The target is a peptidyl-prolyl cis-trans isomerase from a Planctomycetota bacterium, and the sequence may cover just one domain.

Target sequence: MKVLRQAATGPSPALRLRAGGHLGTLGVPVPELPSHFREAFGGPRRTRVTRATIRTTRGAITVRLFPNQAPITVHNFVTLAGRGYFDGILFHRVVPAFVAQAGCPRGDGWGGPGHVIPCEVNDLTYRRGTLGMALAGKDTGGSQWFLCHEPQPRLDLRYTIFGEIQDGWDVLDALLPEDVILGVEVSEGR

The starting binder is an 83-residue helical minibinder: QYEYVDSLSEEKKKEFIKLLKELIKERRKLFKSDFSRDQKRKVRKALKKIIRFLKKNGMTKDEALSSLQISLYYLEPEIFKKQ

The site is mostly loops. The binder's second and third helices face the target's Val121–Asp123 and Asp156–Arg158 stretches, while its fourth runs past target Asn68, Pro71 and Phe37. All structures are modeled, and every effect on binding is computed from them, not measured.

Changes are to the binder, and each design is built on and compared with the baseline, the best design so far.

## Design 1

For the Phe35→Tyr/Leu65→Asn variant, predicted binding strength grows. Tyr35 keeps phenylalanine's contacts with target Leu157 and Arg158, while polar Asn65 adds target Asn68 to the existing contact with target Gln69. The binder shifts, gaining backbone hydrogen bonds through its Lys40 but losing its Lys61 salt bridge to target Asp123. Neither change can be credited alone, and both enter the baseline.

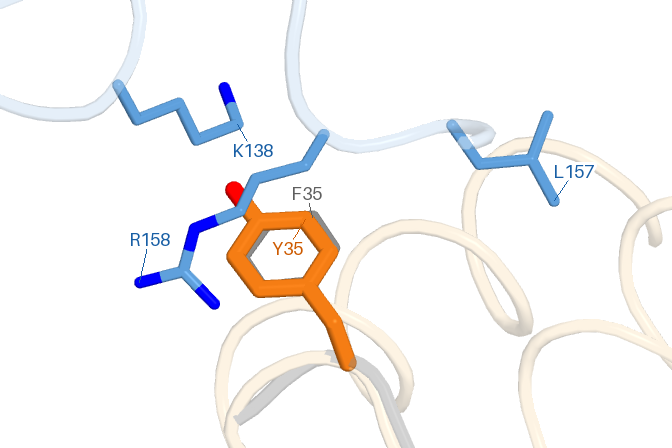
Phe35→Tyr near target Lys138, Leu157 and Arg158, with the old side chain overlaid in gray, the new one orange and target residues blue. Dashes in these pictures mark polar contacts in a single prediction; only those that persist from model to model count as bonds in the text.

## Design 2

If Pro77→Leu is introduced, the prediction is improved binding. Proline makes no steady contact, and leucine only grazes target Pro34 and Arg38 as the binder shifts. So little contact hardly explains the gain; replacing proline may also steady the fourth helix. Leu77 joins the baseline.

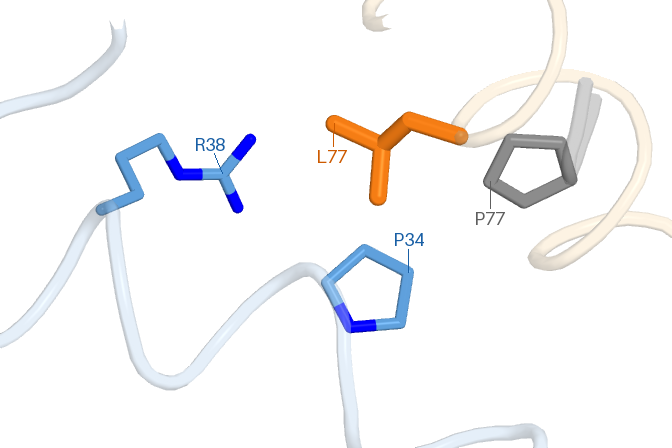
Pro77→Leu beside target Pro34 and Arg38, with the old binder overlaid on the new pose.

## Design 3

The Gln69→Leu/Leu77→His variant shows far poorer predicted binding. Binder Gln69 hydrogen-bonds to the backbone of target Gln69 and Val121. Leucine still rests on target Pro71 but cannot make those bonds, and His77 has no steady contact. Binder Ser66 also loses hold of target Asn68. The missing bonds are a plausible cause, though the changes are not separated.

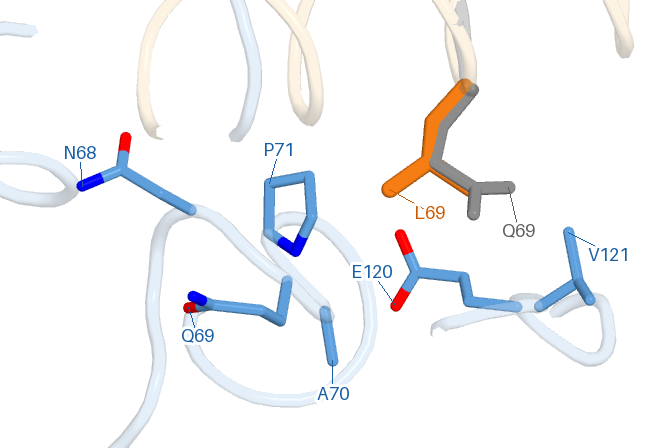
Gln69→Leu among target Gln69, Pro71, Glu120 and Val121, with the old binder overlaid.

## Design 4

With Arg27→Ser, predicted affinity is lower than the baseline's. Arginine lies against target Val121, close to the like-charged target Lys138. Serine scarcely reaches Val121, and binder Phe31 loses Lys138 as the pose moves. Lost reach may outweigh any relief from repulsion.

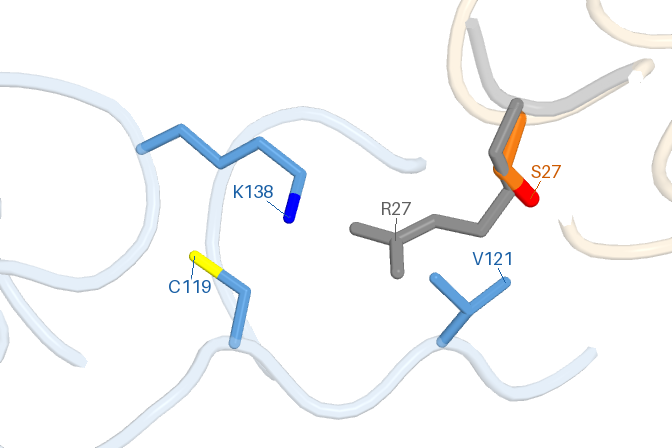
Arg27→Ser beside target Cys119, Val121 and Lys138.

## Design 5

For Lys40→Trp/Asp62→Ser, modeled binding strength shrinks sharply. Tryptophan sits against target Asp156 and Leu157 without lysine's hydrogen bonds to the backbone of target Pro153 and Arg154, and binder Arg44 loses its salt bridge to Asp156. Ser62 retains only a trace of aspartate's contact with target Asn68. Either the bulky ring or the shortened residue 62 could be responsible.

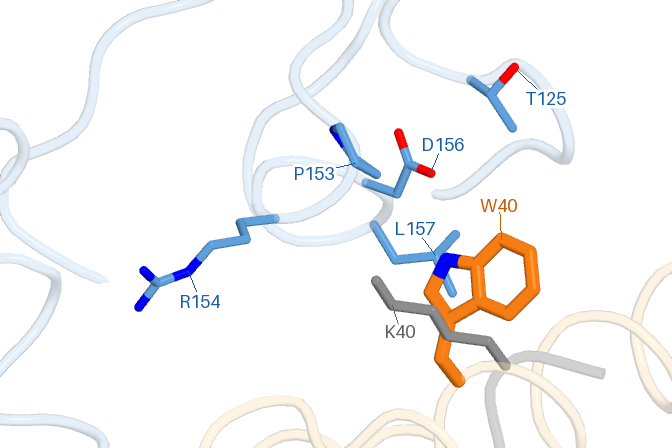
Lys40→Trp near target Pro153, Arg154, Asp156 and Leu157.

## Design 6

If Glu3→Pro/Arg27→Met is introduced, the computed verdict is impaired binding. Position 3 has no steady target contact either way. Methionine preserves the contact with target Val121, but the binder shifts, and its Tyr73 and Tyr74 leave target Pro44. Length without charge may be insufficient at 27, though proline could also disturb the first helix.

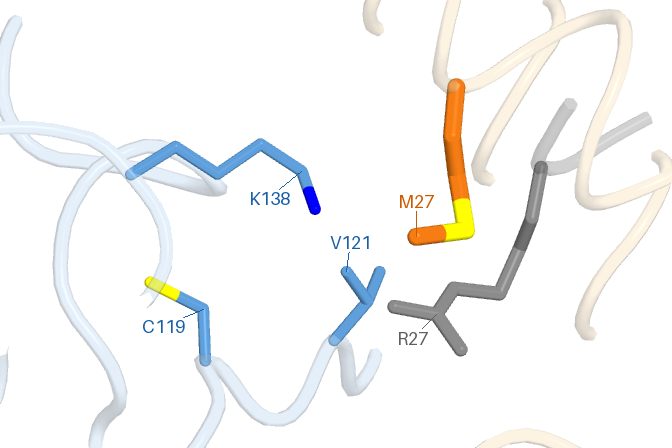
Arg27→Met beside target Cys119, Val121 and Lys138.

## Design 7

The Lys48→Arg variant shows essentially unchanged predicted binding. Lysine only brushes target Asp123, whereas arginine lies against it and forms a salt bridge. The bridge brings no clear benefit, perhaps because pairing charges costs them favorable contact with water. The baseline keeps Lys48.

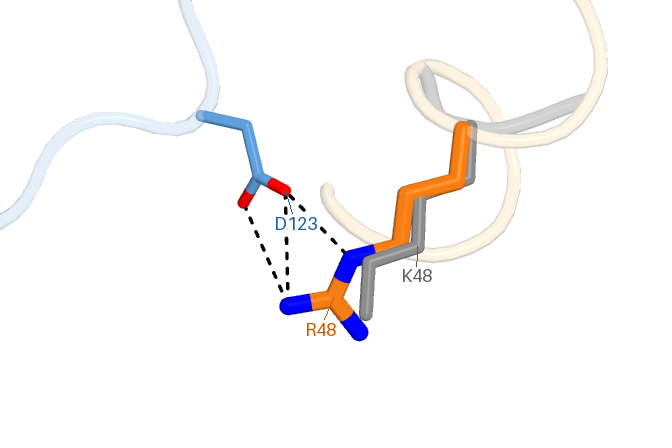
Lys48→Arg beside target Asp123.

## Design 8

With Met59→Phe/Asn65→Tyr, predicted affinity is similar to the baseline's. Neither residue at 59 makes steady target contact. Tyr65 keeps target Gln69 and trades target Asn68 for a hydrogen bond to target Asp123, while binder Arg27 gains a salt bridge to target Asp139. Position 65 appears tolerant, but neither change is carried forward.

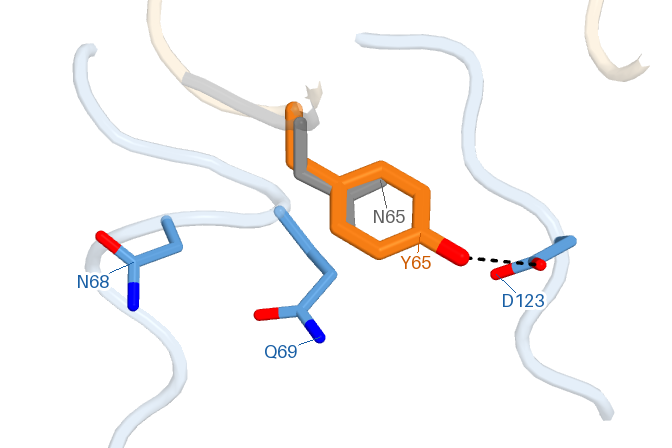
Asn65→Tyr among target Asn68, Gln69 and Asp123.

## Design 9

For Asp62→Ser/Ile70→Leu, expected binding strength falls steeply. Ser62 still touches target Asn68, and Leu70 settles against target Pro44 and Pro71, where isoleucine only skims Arg46 and Pro71. These contacts do not explain the loss. Ser62 also appears in design 5, which makes it a suspect without proving it the cause.

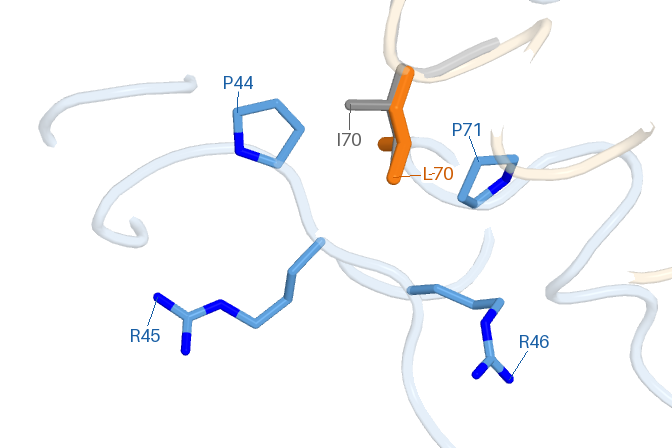
Ile70→Leu among target Pro44, Arg45, Arg46 and Pro71.

## Design 10

If Arg27→Phe is introduced, the prediction is severely impaired binding. The ring contacts target Val121 and Lys138, and the binder shifts. As with serine and methionine, removing the positive charge brings no benefit despite Lys138 nearby, suggesting that this position prefers a flexible, basic side chain.

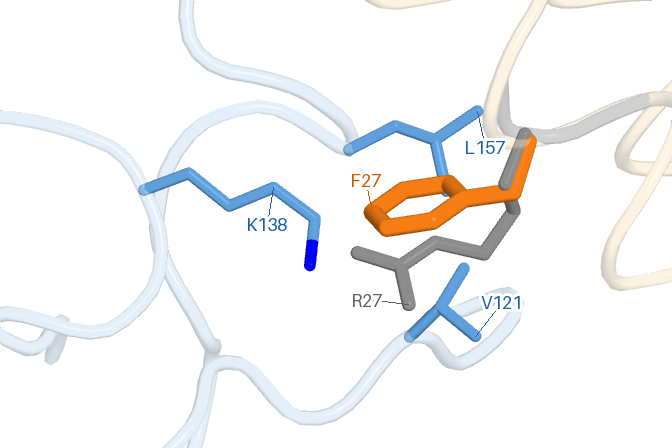
Arg27→Phe near target Val121, Lys138 and Leu157, with the old binder overlaid.

## Design 11

The Ser66→Lys variant shows much poorer modeled binding. The main-chain hydrogen bond to target Asn68 survives, but serine's packing against that residue is gone. Where two backbones come this close, a long side chain may fit badly, and nearby target Arg46 could disfavor another positive charge.

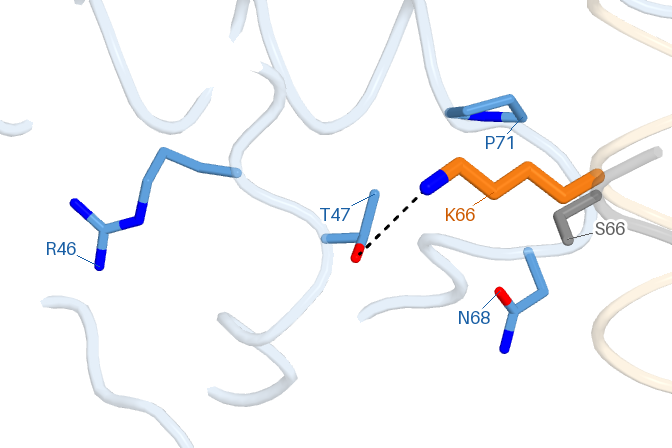
Ser66→Lys near target Arg46, Asn68 and Pro71.

## Design 12

With Gln69→Asp/Phe80→Tyr, predicted affinity is far lower, and the binder cannot be placed reliably, so its new contacts are unknown. In the baseline, Phe80 touches target Glu32 and Pro34, and binder Gln69 bonds to the target backbone. Aspartate is shorter, lacks glutamine's amide donor and would put negative charge near target Glu120. That could explain the result, though Tyr80 may contribute.

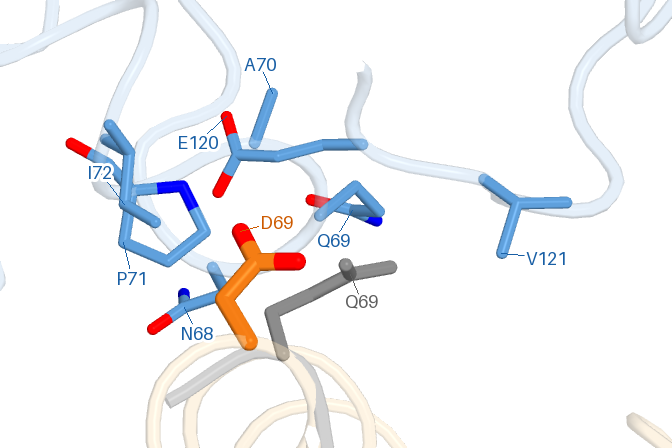
Gln69→Asp laid onto the earlier pose, near target Gln69, Pro71, Glu120 and Val121.

## Design 13

For Arg27→Lys/Lys48→Arg, predicted binding strength rises. Lys27 keeps the contact with target Val121 without arginine's close approach to target Lys138. Arg48 again forms a salt bridge with target Asp123, and binder Ser66 gains contact with target Arg46. Since Arg48 alone makes little difference, the gain probably comes from Lys27 or the combination. Both enter the baseline.

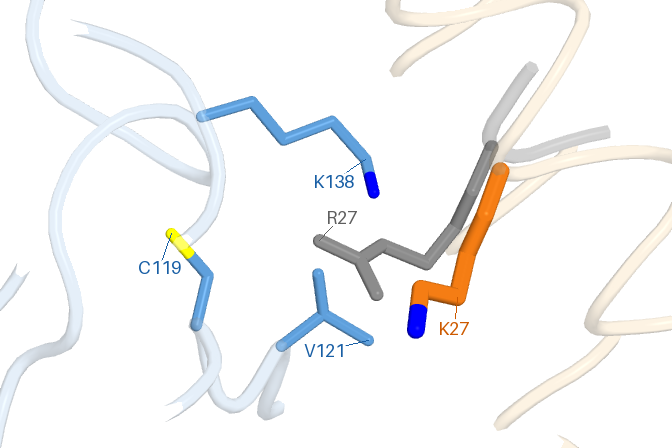
Arg27→Lys beside target Cys119, Val121 and Lys138.

## Design 14

If Val43→Trp/Ser66→Leu is introduced, the computed verdict is a large impairment. Trp43 extends valine's contact with target Leu157 to target Val121 and Asn122, while Leu66 keeps serine's contacts and adds target Pro71. However, binder Lys27 and Leu47 both lose Val121, and binder Asn65 loses Asn68. Either larger residue may be crowding out its neighbors.

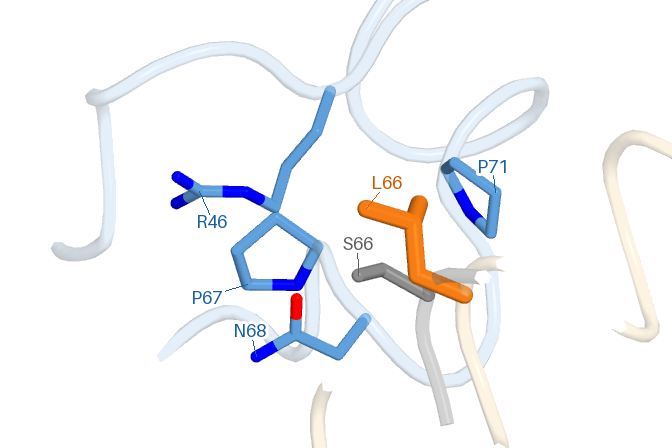
Ser66→Leu among target Arg46, Pro67, Asn68 and Pro71.

## Design 15

The Glu76→Gln/Leu77→Pro variant shows poorer predicted binding. In the current baseline, Glu76 and Leu77 both rest on target Phe37, and neither replacement makes steady contact. Restoring proline reverses design 2 and probably accounts for some of the loss, while glutamine's share is unknown.

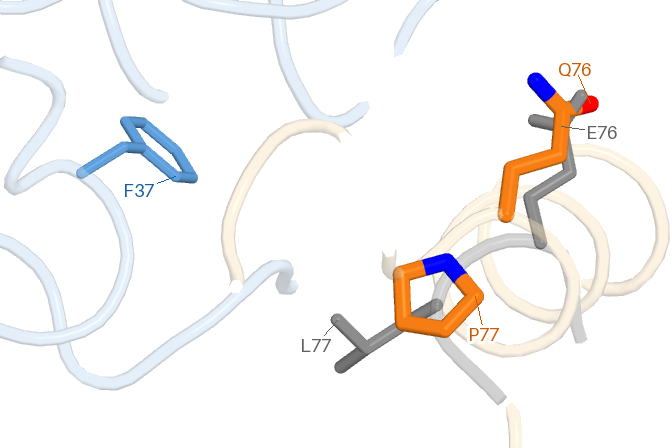
Glu76→Gln/Leu77→Pro beside target Phe37.

## Design 16

With Lys40→Gln, predicted affinity stays near the baseline's. Glutamine keeps the contact with target Leu157 but gives up lysine's hydrogen bonds to the backbone of target Pro153, Arg154 and Asp156. Binder Arg44 gains one to the backbone of target Leu124, which may compensate. Lysine's bonds thus seem dispensable and are unlikely to explain design 5 alone. Lys40 stays.

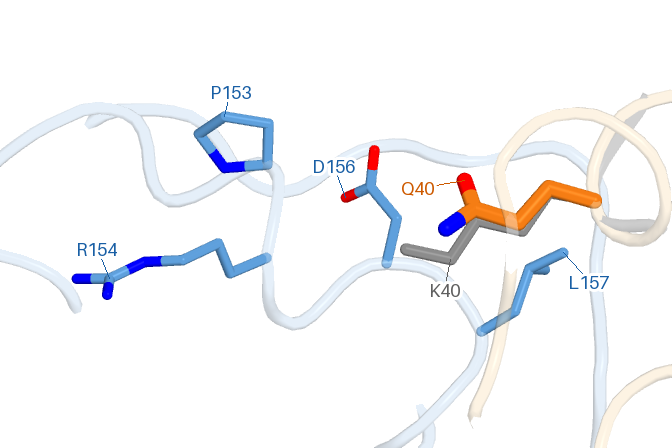
Lys40→Gln near target Pro153, Arg154, Asp156 and Leu157.

## The resulting binder

The best overall is design 13, which differs from the start by Arg27→Lys/Phe35→Tyr/Lys48→Arg/Leu65→Asn/Pro77→Leu. It is predicted to bind far better than the starting binder, with a confidently modeled interface.

Final sequence: QYEYVDSLSEEKKKEFIKLLKELIKEKRKLFKSDYSRDQKRKVRKALRKIIRFLKKNGMTKDEANSSLQISLYYLELEIFKKQ

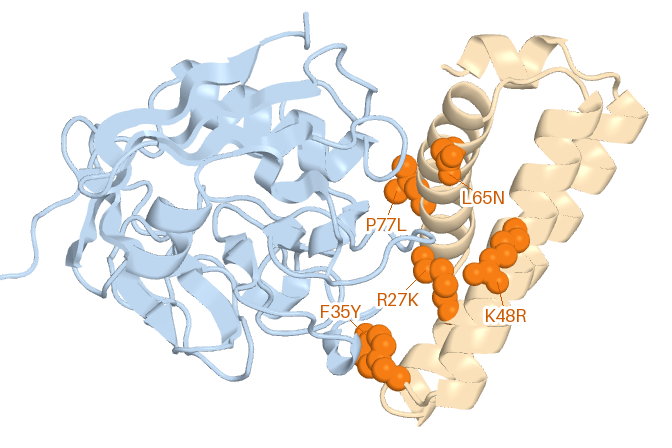
The final complex, with the target pale blue, the binder pale orange and side chains that differ from the start as orange spheres.

## What the target wants

Along the binder's fourth helix, the predictions favor a small serine at 66 against target Asn68, glutamine at 69 to hydrogen-bond with the target backbone, and leucine over proline at 77, by target Phe37. Asp62 and Ile70 are safest retained, while 65 accepts asparagine or tyrosine. Binder Tyr73 and Tyr74 cover target Pro44 but are never varied.

Elsewhere, the predictions favor a long, basic residue at 27 against target Val121, with lysine apparently best. Binder Tyr35, Lys40 and Val43 surround target Leu157, and glutamine serves about as well at 40. Binder Asp34 pairs with target Arg158, Arg44 with target Asp123 and Asp156, and Arg48 with Asp123, though that last bridge adds little alone.

The models argue against serine or phenylalanine at 27 and lysine at 66. On evidence from paired changes only, they also disfavor methionine at 27, tryptophan at 40 or 43, serine at 62, leucine at 66, and leucine or aspartate at 69. Extra contacts from a larger side chain do not reliably improve predicted binding here.